# Refining a minibinder against a perlucin-like protein

The starting design was a helical minibinder of 81 residues, modelled against a perlucin-like protein from Branchiostoma.

Target sequence: MRVFVAIAILAVMQRPVSGETPTDSSCVCSPAIYVDCVDKEGGETNTSVMYQLRAQLTLLQGTVESLRTQQEILIAEVSNLTAELRKEADPVEHVCPSGYVQFENRCFNFSTDKKTYTDARSACHAAGGRLAMPKDQLTNDFLVNEVWTRYISPYIAWFGLTDQVREGTWVWEDGTPLVGWSDWAPGEPDNYFNSDCAGWGSRSGLKWIDAESRINAYYVCEMRATAL

Starting binder: MSRRRRRFERNKEELKRLIEELKRLAAEGNPEVRKFYEASKRKFDYFKDDDDNLDFLVYMVDKLREALSYDGDDMVEFIRR

Computed backbone of the complex, before any changes:
């Protein structure tokens, strides 16, 4: 696909380089692919195509270098702004219980055992929390990375989202509805096999899948970090 | 081999067989049967080596046996429920 994208960009620039082309005006080229010119009549067409390819390559190289420089500046700027926002948003030190990993003002525990959805919910409640609620991409990306590093495929890892009360209506463990952003795998939720509970699926790129509540799966608990 | 492990292996093999029969029916072109086959295959691939989920494998075996006991439109109606 990247080769086709490069060819498509060259196709948008369909006009040949004007005026400065060598005398090989008899070259027959596809407007989208100057490489086709090299096969006509042998070596003289090679010179004209190579001149045009060289010019286009030089332009692309300059553009790539400019974009790389801009990207590095933006990455540094985003890094600096993120550090400033973190300082302002969380001026009080927060801590998590032993065995929990902190993300922002939240603490997450990644189970070492497998439980049904109901038993996982109960275990999280007994620990003083609830099943994790990745309501936005930033939180979900953090949790997915942790799940990926901890478990060996194949697996599912429960988080706190179900449509057990009303089929097709997904509700977080805190009672709020699923709205806006979600990370369902293509074709999910498919609701086959009475699948009313959500989890990250290791065979689905750690996208969200629906699964039946009796399945024993890993699970992630969450609680608020304690302010010191 | 434990009794539980033997039961797991029996259900795994039966489920594999049922999924192959479902694959054959899905090839006949009904899109609802194809979706059900693909969902069944995905779930099997998650749990075929996970004996902690024997009860779910048994449930899948029972579900597929019942689905395959129906013809055509009756099967589609069953799998939608």
């Amino acid at each position: 696909m990247r080769v086709f994208v490069a060819i498509a960009i060259l196709a948008v620039m369909q006009r040949p380089v004007s005026g400065e082309t060598p005398t090989d005006s008899s070259c027959v080229c596809s407007p989208a692919i100057y490489v086709d010119c090299v096969d006509k009549e042998g070596g003289e067409t090679n010179t004209s195509v190579m001149y045009q390819l060289r010019a286009q390559l030089t332009l692309l190289q300059g553009t790539v270098e400019s974009l790389r420089t801009q990207q590095e500046i933006l990455i540094a700027e985003v890094s600096n702004l993120t550090a400033e926002l973190r300082k302002e948003a969380d001026p009080v030190e927060h801590v998590c219980p032993s065995g929990y990993v902190q993300f922002e003002n939240r603490c997450f525990n990644f189970s070492t055992d497998k439980k049904t959805y109901t038993d996982a919910r109960s275990a999280c409640h007994a620990a003083g929390g609830r099943l994790a609620m990745p309501k936005d991409q930033l939180t979900n990306d953090f949790l997915v990375n942790e799940v990926w590093t901890r478990y060996i495929s194949p697996y599912i890892a429960w988080f706190g989202l179900t449509d057990q009360v009303r089929e097709g209506t997904w509700v977080w463990e805190d009672g709020t509805p699923l709205v806006g952003w979600s990370d369902w795998a293509p074709g999910e939720p498919d609701n086959y096999f009475n699948s009313d509970c959500a989890g990250w699926g290791s065979r689905s790129g750690l996208k969200w899948i629906d699964a039946e509540s009796r399945i024993n799966a890993y699970y992630v608990c969450e609680m608020r970090a304690t302010a010191l | 081999m434990s009794r539980r492990r033997r039961r797991f292996e029996r259900n795994k093999e039966e489920l594999k067989r049922l999924i192959e029969e479902l694959k054959r029916l899905a090839a006949e072109g009904n899109p609802e049967v194809r979706k059900f086959y693909e969902a069944s295959k995905r779930k099997f691939d998650y749990f075929k080596d996970d004996d902690d989920n024997l009860d779910f494998l048994v449930y899948m075996v029972d579900k597929l046996r019942e689905a395959l006991s129906y013809d055509g439109d009756d099967m589609v109606e069953f799998i939608r429920r």

The binder's second and third helices gathered around target Tyr192 and Phe193. Binder Tyr46 lay among target Ile156, Gly201 and Ile209, while the loop between those helices reached target Lys114 and Asn216.

All structures and binding outcomes here were estimated by computation, and none was measured. Each round mutated the incumbent, the best binder so far, and only an improvement replaced it.

## Round 1

For alanine 39 to glycine with tyrosine 46 to phenylalanine, the computed result was weaker binding. Gly39 only grazed target Tyr192, where alanine had rested. Phe46 kept much of the tyrosine's packing but lost its hydrogen bonds to target Ser202, Arg203 and Ser204. Either mutation could have been responsible.

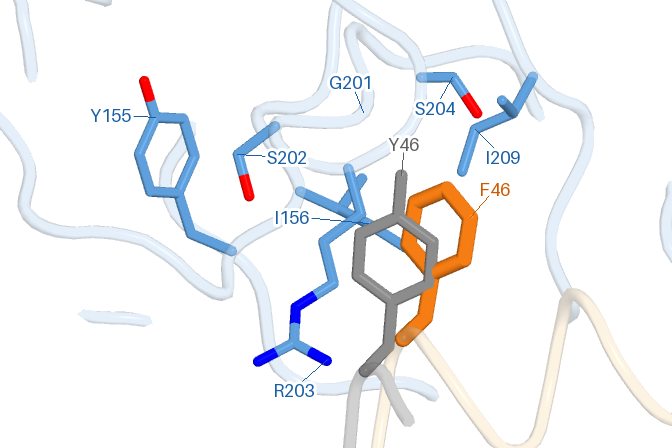
Tyrosine 46 to phenylalanine near target Ile156, Arg203 and Ile209, with the old side chain gray, the new one orange and target residues blue. These views use one predicted model apiece and draw its polar contacts as dashes; some don't hold up in repeat predictions, and the text doesn't count them.

## Round 2

Lysine 35 to phenylalanine was flagged for a predicted loss of affinity. The lysine had leaned on target Tyr192, whereas the ring met Asp190, a poor partner for a nonpolar group. Binder Asp45 also lost its salt bridge to target Arg203.

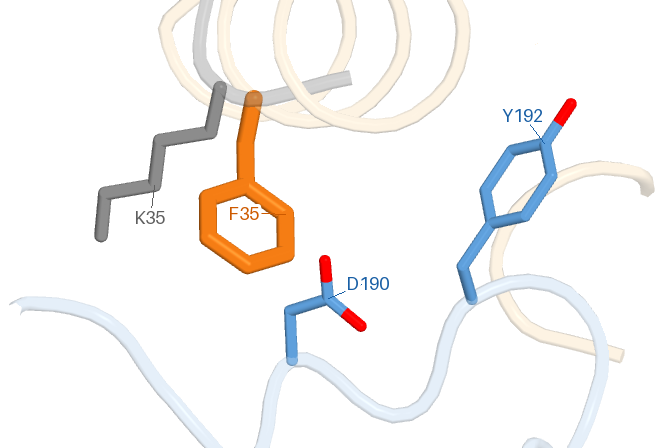
Lysine 35 to phenylalanine, with target Asp190 and Tyr192.

## Round 3

The binder with lysine 43 to asparagine and asparagine 53 to threonine was predicted to be far weaker than the incumbent. It could not be placed reliably on the target. Lys43 and Asn53 had hydrogen-bonded to the target backbone at Asp210 and Asn216, respectively, so both anchors were at risk.

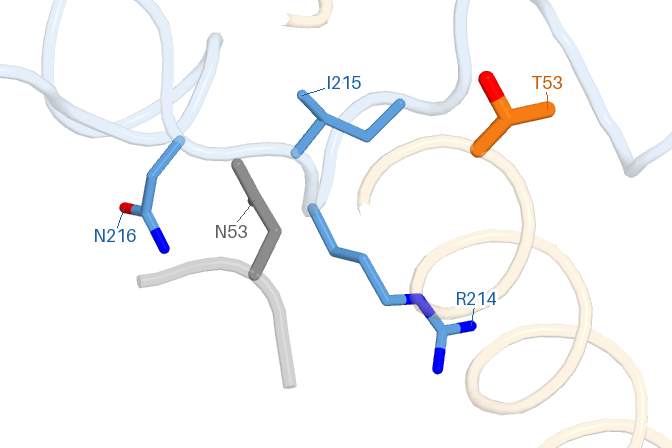
Asparagine 53 to threonine, overlaid on the earlier pose beside target Ile215 and Asn216.

## Round 4

Lysine 35 to isoleucine made the binder bind far worse in the prediction. Isoleucine still touched target Tyr192, so local contacts did not explain the drop. Farther away, binder Asp45 again lost its salt bridge to target Arg203.

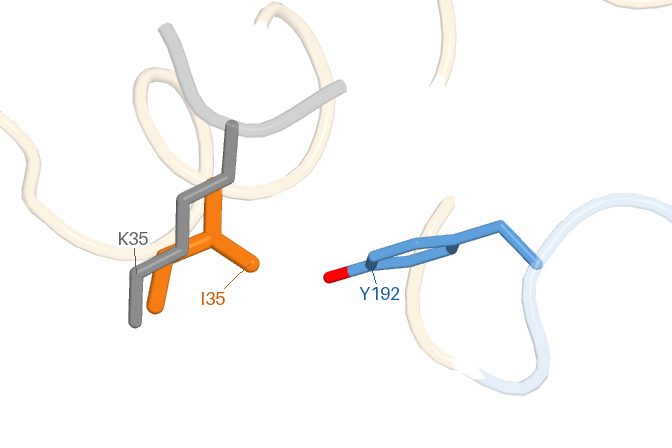
Lysine 35 to isoleucine, with target Tyr192.

## Round 5

Introducing phenylalanine 56 to leucine sharply decreased predicted affinity and left the binding position uncertain. The ring had spanned target Phe193, Glu212 and Ile215, a surface that the smaller leucine perhaps could not cover.

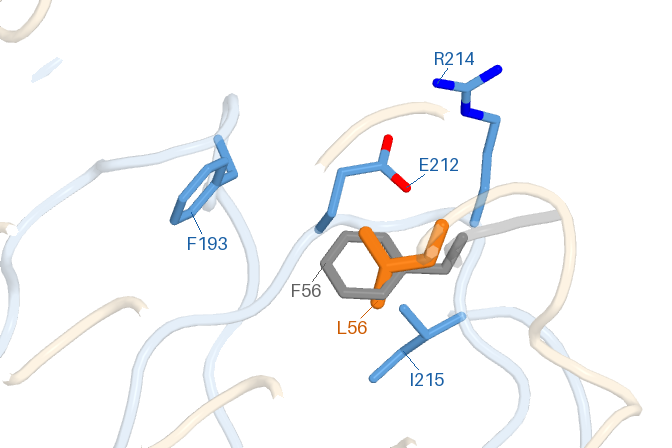
Phenylalanine 56 to leucine, with target Phe193, Glu212 and Ile215.

## Round 6

The takeaway for tyrosine 46 to glycine was that modelled binding deteriorated. The ring's broad packing and hydrogen bonds gave way to glancing contact with target Pro154 and Arg203, probably leaving that pocket unfilled.

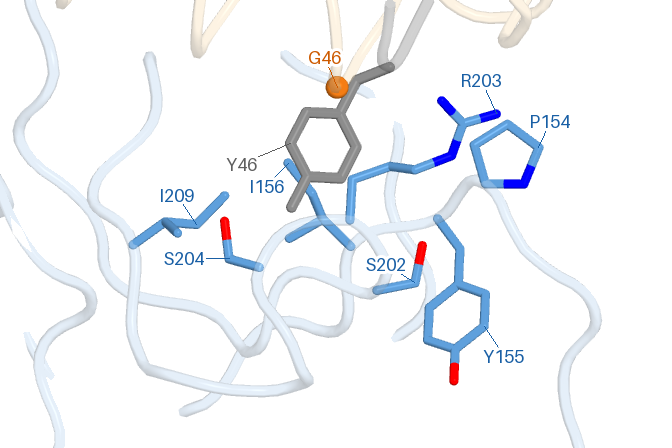
Tyrosine 46 to glycine, with target Pro154, Ile156 and Arg203.

## Round 7

Asparagine 53 to valine gave much weaker computed binding, with no dependable docked arrangement. Asparagine had nestled against target Ile215 and Asn216, hydrogen-bonding to the latter's backbone. Valine's side chain cannot do that, and this lone mutation suggested that the loop depended on the amide.

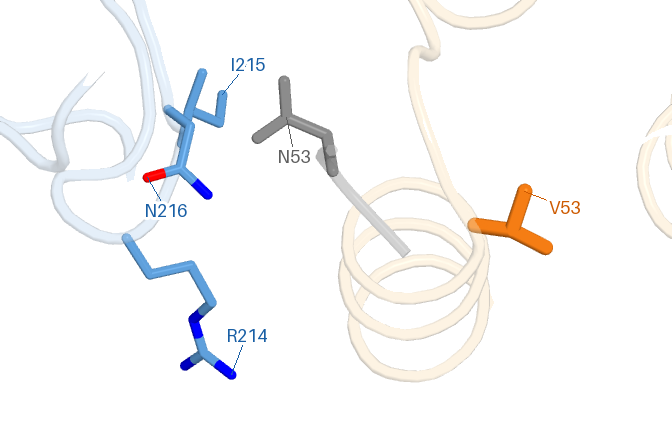
Asparagine 53 to valine, overlaid on the earlier pose beside target Ile215 and Asn216.

## Round 8

Phenylalanine 47 to tyrosine with aspartate 50 to glutamate drew a flag for a large predicted affinity loss. Glu50 preserved the salt bridge to target Lys114, while Tyr47 kept target Ile215 but lost Ile156. A hydroxyl may have suited that greasy patch poorly, though neither mutation was tested alone.

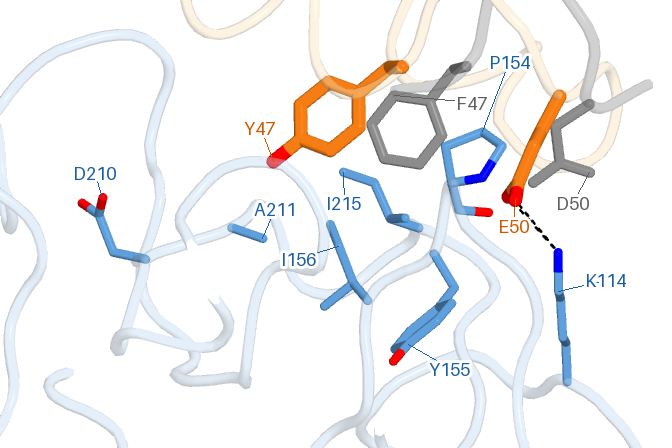
Phenylalanine 47 to tyrosine and aspartate 50 to glutamate, with target Lys114, Ile156 and Ile215.

## Round 9

With phenylalanine 36 to isoleucine and asparagine 53 to glutamine, the binder was a far weaker predicted hit, and its placement was unresolved. Phe36 had lain against target Tyr192 and Phe193. Losing that ring, or lengthening the amide that reached target Asn216, could have spoiled the fit.

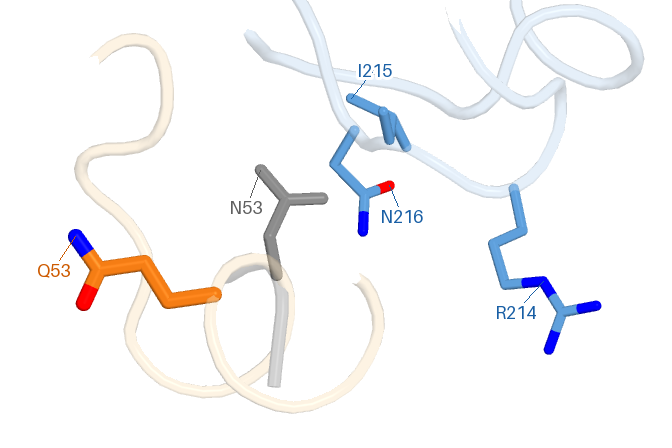
Asparagine 53 to glutamine, overlaid on the earlier pose beside target Ile215 and Asn216.

## Round 10

Tyrosine 46 to leucine with asparagine 53 to serine was expected to make binding much worse. No trustworthy complex emerged. Leucine lacked the ring and hydroxyl that had engaged the target around Arg203, and serine may have been too short to reach target Asn216.

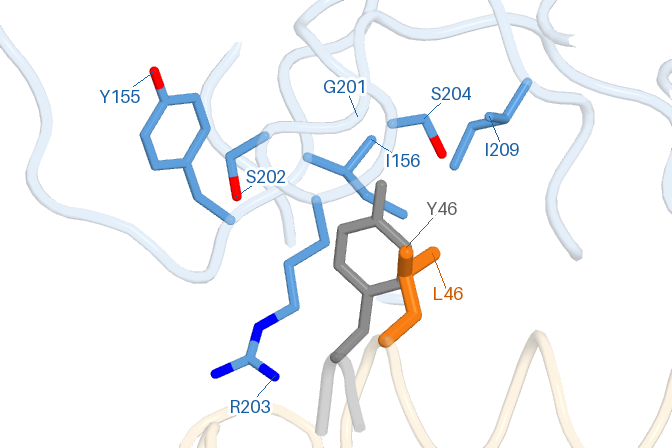
Tyrosine 46 to leucine, with target Ile156, Arg203 and Ile209.

## Round 11

Introducing glutamate 32 to glutamine and phenylalanine 47 to tryptophan greatly lowered predicted affinity. Position 32 still only brushed target Tyr192, and Trp47 retained target Ile156 and Ile215. These contacts offered little explanation, although binder Asp45 lost its salt bridge to target Arg203.

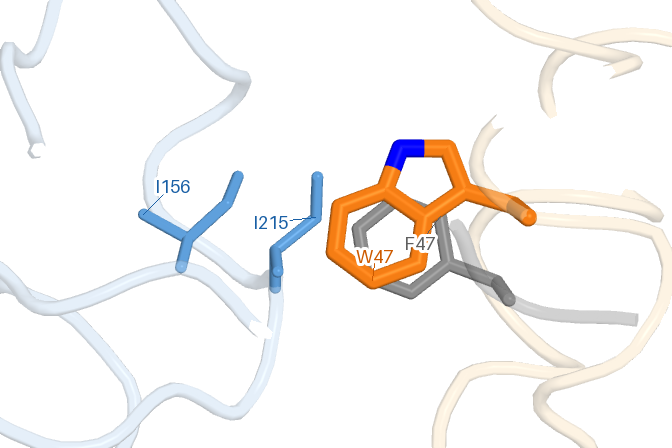
Phenylalanine 47 to tryptophan, with target Ile156 and Ile215.

## Round 12

For serine 40 to methionine with tyrosine 59 to glutamate, modelled binding declined. Met40 added target Tyr192 to its contact with Phe193. Glu59 exchanged packing against target Phe193 and Arg214 for a salt bridge to Arg214, but sat near the like-charged Glu212. Repulsion may have contributed.

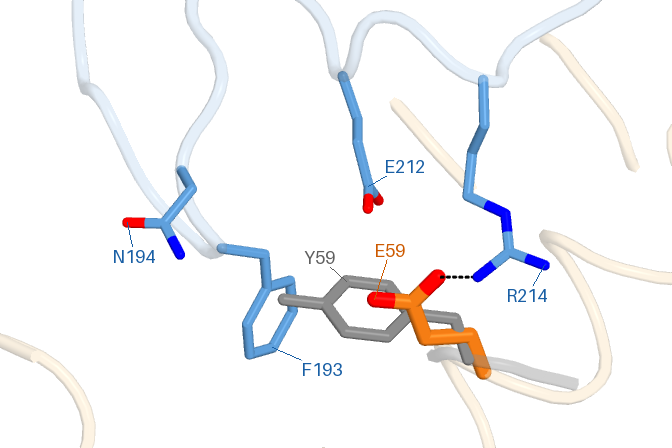
Tyrosine 59 to glutamate, with target Phe193, Glu212 and Arg214.

## Round 13

Lysine 43 to tyrosine produced tighter computed binding and became the incumbent. The tyrosine gave up lysine's hydrogen bond to the target's Asp210 backbone, kept Phe193, reached Ile215, and hydrogen-bonded to Ser195 and the Glu212 backbone. A ring tipped with a hydroxyl apparently suited this mixed nonpolar and polar surface.

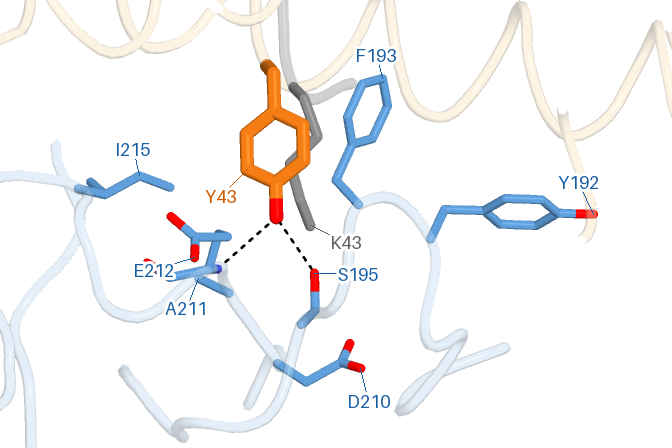
Lysine 43 to tyrosine, with target Phe193, Ser195, Glu212 and Ile215.

## Round 14

Lysine 35 to glycine with arginine 42 to glutamate was flagged for a predicted affinity gain, and both were carried forward. Gly35 largely withdrew from target Tyr192. Position 42 traded salt bridges with target Glu188 and Asp190 for one with Arg203, which binder Asp45 also engaged. That pairing plausibly helped, but neither mutation could be credited alone.

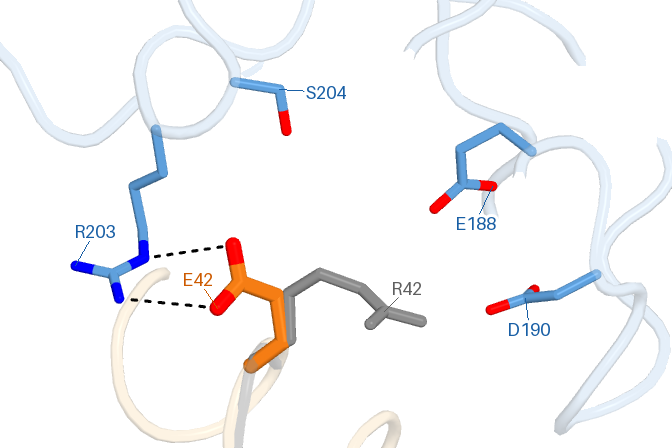
Arginine 42 to glutamate, with target Glu188, Asp190 and Arg203.

## Round 15

The binder with tyrosine 59 to phenylalanine was predicted to be comparable to the incumbent, which stayed. The ring still lay against target Arg214 and now touched Glu212, suggesting that the hydroxyl contributed little.

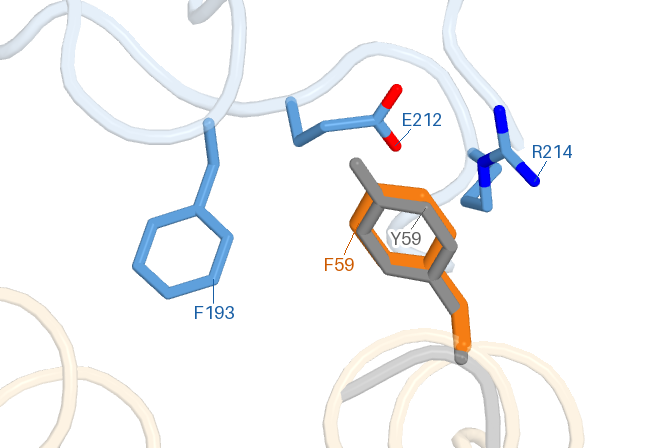
Tyrosine 59 to phenylalanine, with target Glu212 and Arg214.

## Round 16

Phenylalanine 36 to tyrosine with tyrosine 46 to tryptophan made modelled binding far worse. Tyr36 kept target Tyr192 and Phe193. Trp46 occupied the pocket but lost the hydrogen bonds to the target's Ser202 and Arg203 backbone, while binder Phe47 lost target Ile156. Crowding by the larger ring was one possible cause, though the pair was not separated.

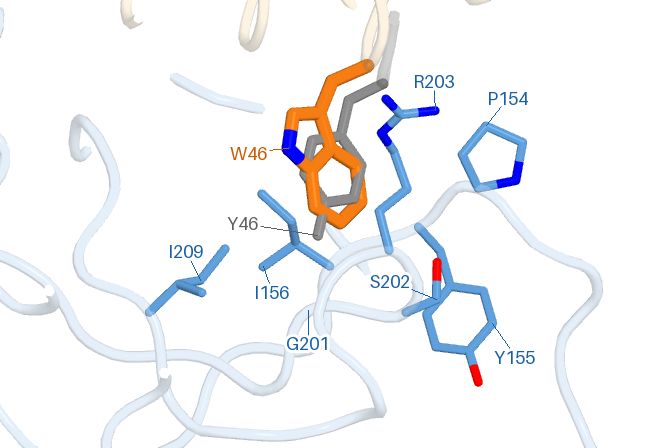
Tyrosine 46 to tryptophan, with target Ile156, Ser202 and Arg203.

## Round 17

Introducing arginine 34 to glutamate and tyrosine 59 to phenylalanine left predicted affinity essentially unchanged, so neither was kept. Position 34 had no lasting target contact with either charge. Phe59 retained target Arg214 and added Phe193 without evident benefit.

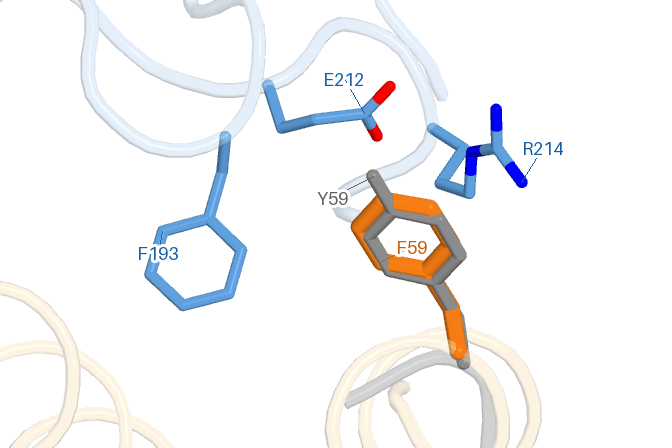
Tyrosine 59 to phenylalanine, with target Phe193 and Arg214.

## Round 18

The takeaway for aspartate 52 to glutamate was that computed binding held steady, and the incumbent remained. Glu52 lost the packing and salt bridge with target Lys114 but kept its backbone hydrogen bond to target Asn216. Binder Asp50 still paired with Lys114, perhaps making the lost bridge dispensable.

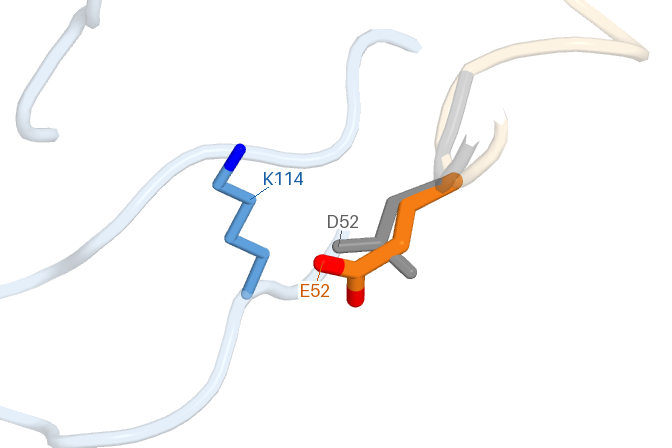
Aspartate 52 to glutamate, with target Lys114.

## The final design

The best design came from round 14 and combined lysine 35 to glycine, arginine 42 to glutamate and lysine 43 to tyrosine. It was predicted to bind far better than the start, with a confidently modelled interface.

Final binder: MSRRRRRFERNKEELKRLIEELKRLAAEGNPEVRGFYEASKEYFDYFKDDDDNLDFLVYMVDKLREALSYDGDDMVEFIRR

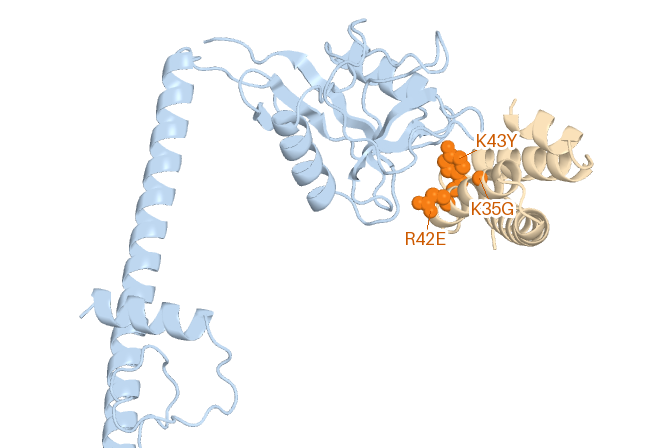
The final complex, with the target pale blue, the binder pale orange and side chains that differ from the start as orange spheres.

## What this target wants

The predictions favored an aromatic core with well-placed polar groups. Binder Tyr43 joined target Phe193 and Ile215 while hydrogen-bonding nearby, and Tyr46 filled the pocket by target Ile156 and bonded to the Ser202 and Arg203 backbone. Phenylalanine was preferred at binder positions 36, 47 and 56, covering target Tyr192, Phe193, Ile156 and Ile215, although only position 56 was tested alone.

Around that core, the predictions favored binder Asn53 against the target's Asn216 backbone, acids at positions 42 and 45 facing target Arg203, and an acidic loop residue near target Lys114. Position 59 accepted tyrosine or phenylalanine, position 52 either acid, and position 34 a charge reversal.

Changes to avoid, by these predictions, were replacing Asn53 or Tyr46, shrinking Phe56 and putting a bulky hydrophobic residue at position 35. Paired mutations also cautioned against enlarging Phe47 or placing an acid at position 59, beside target Glu212.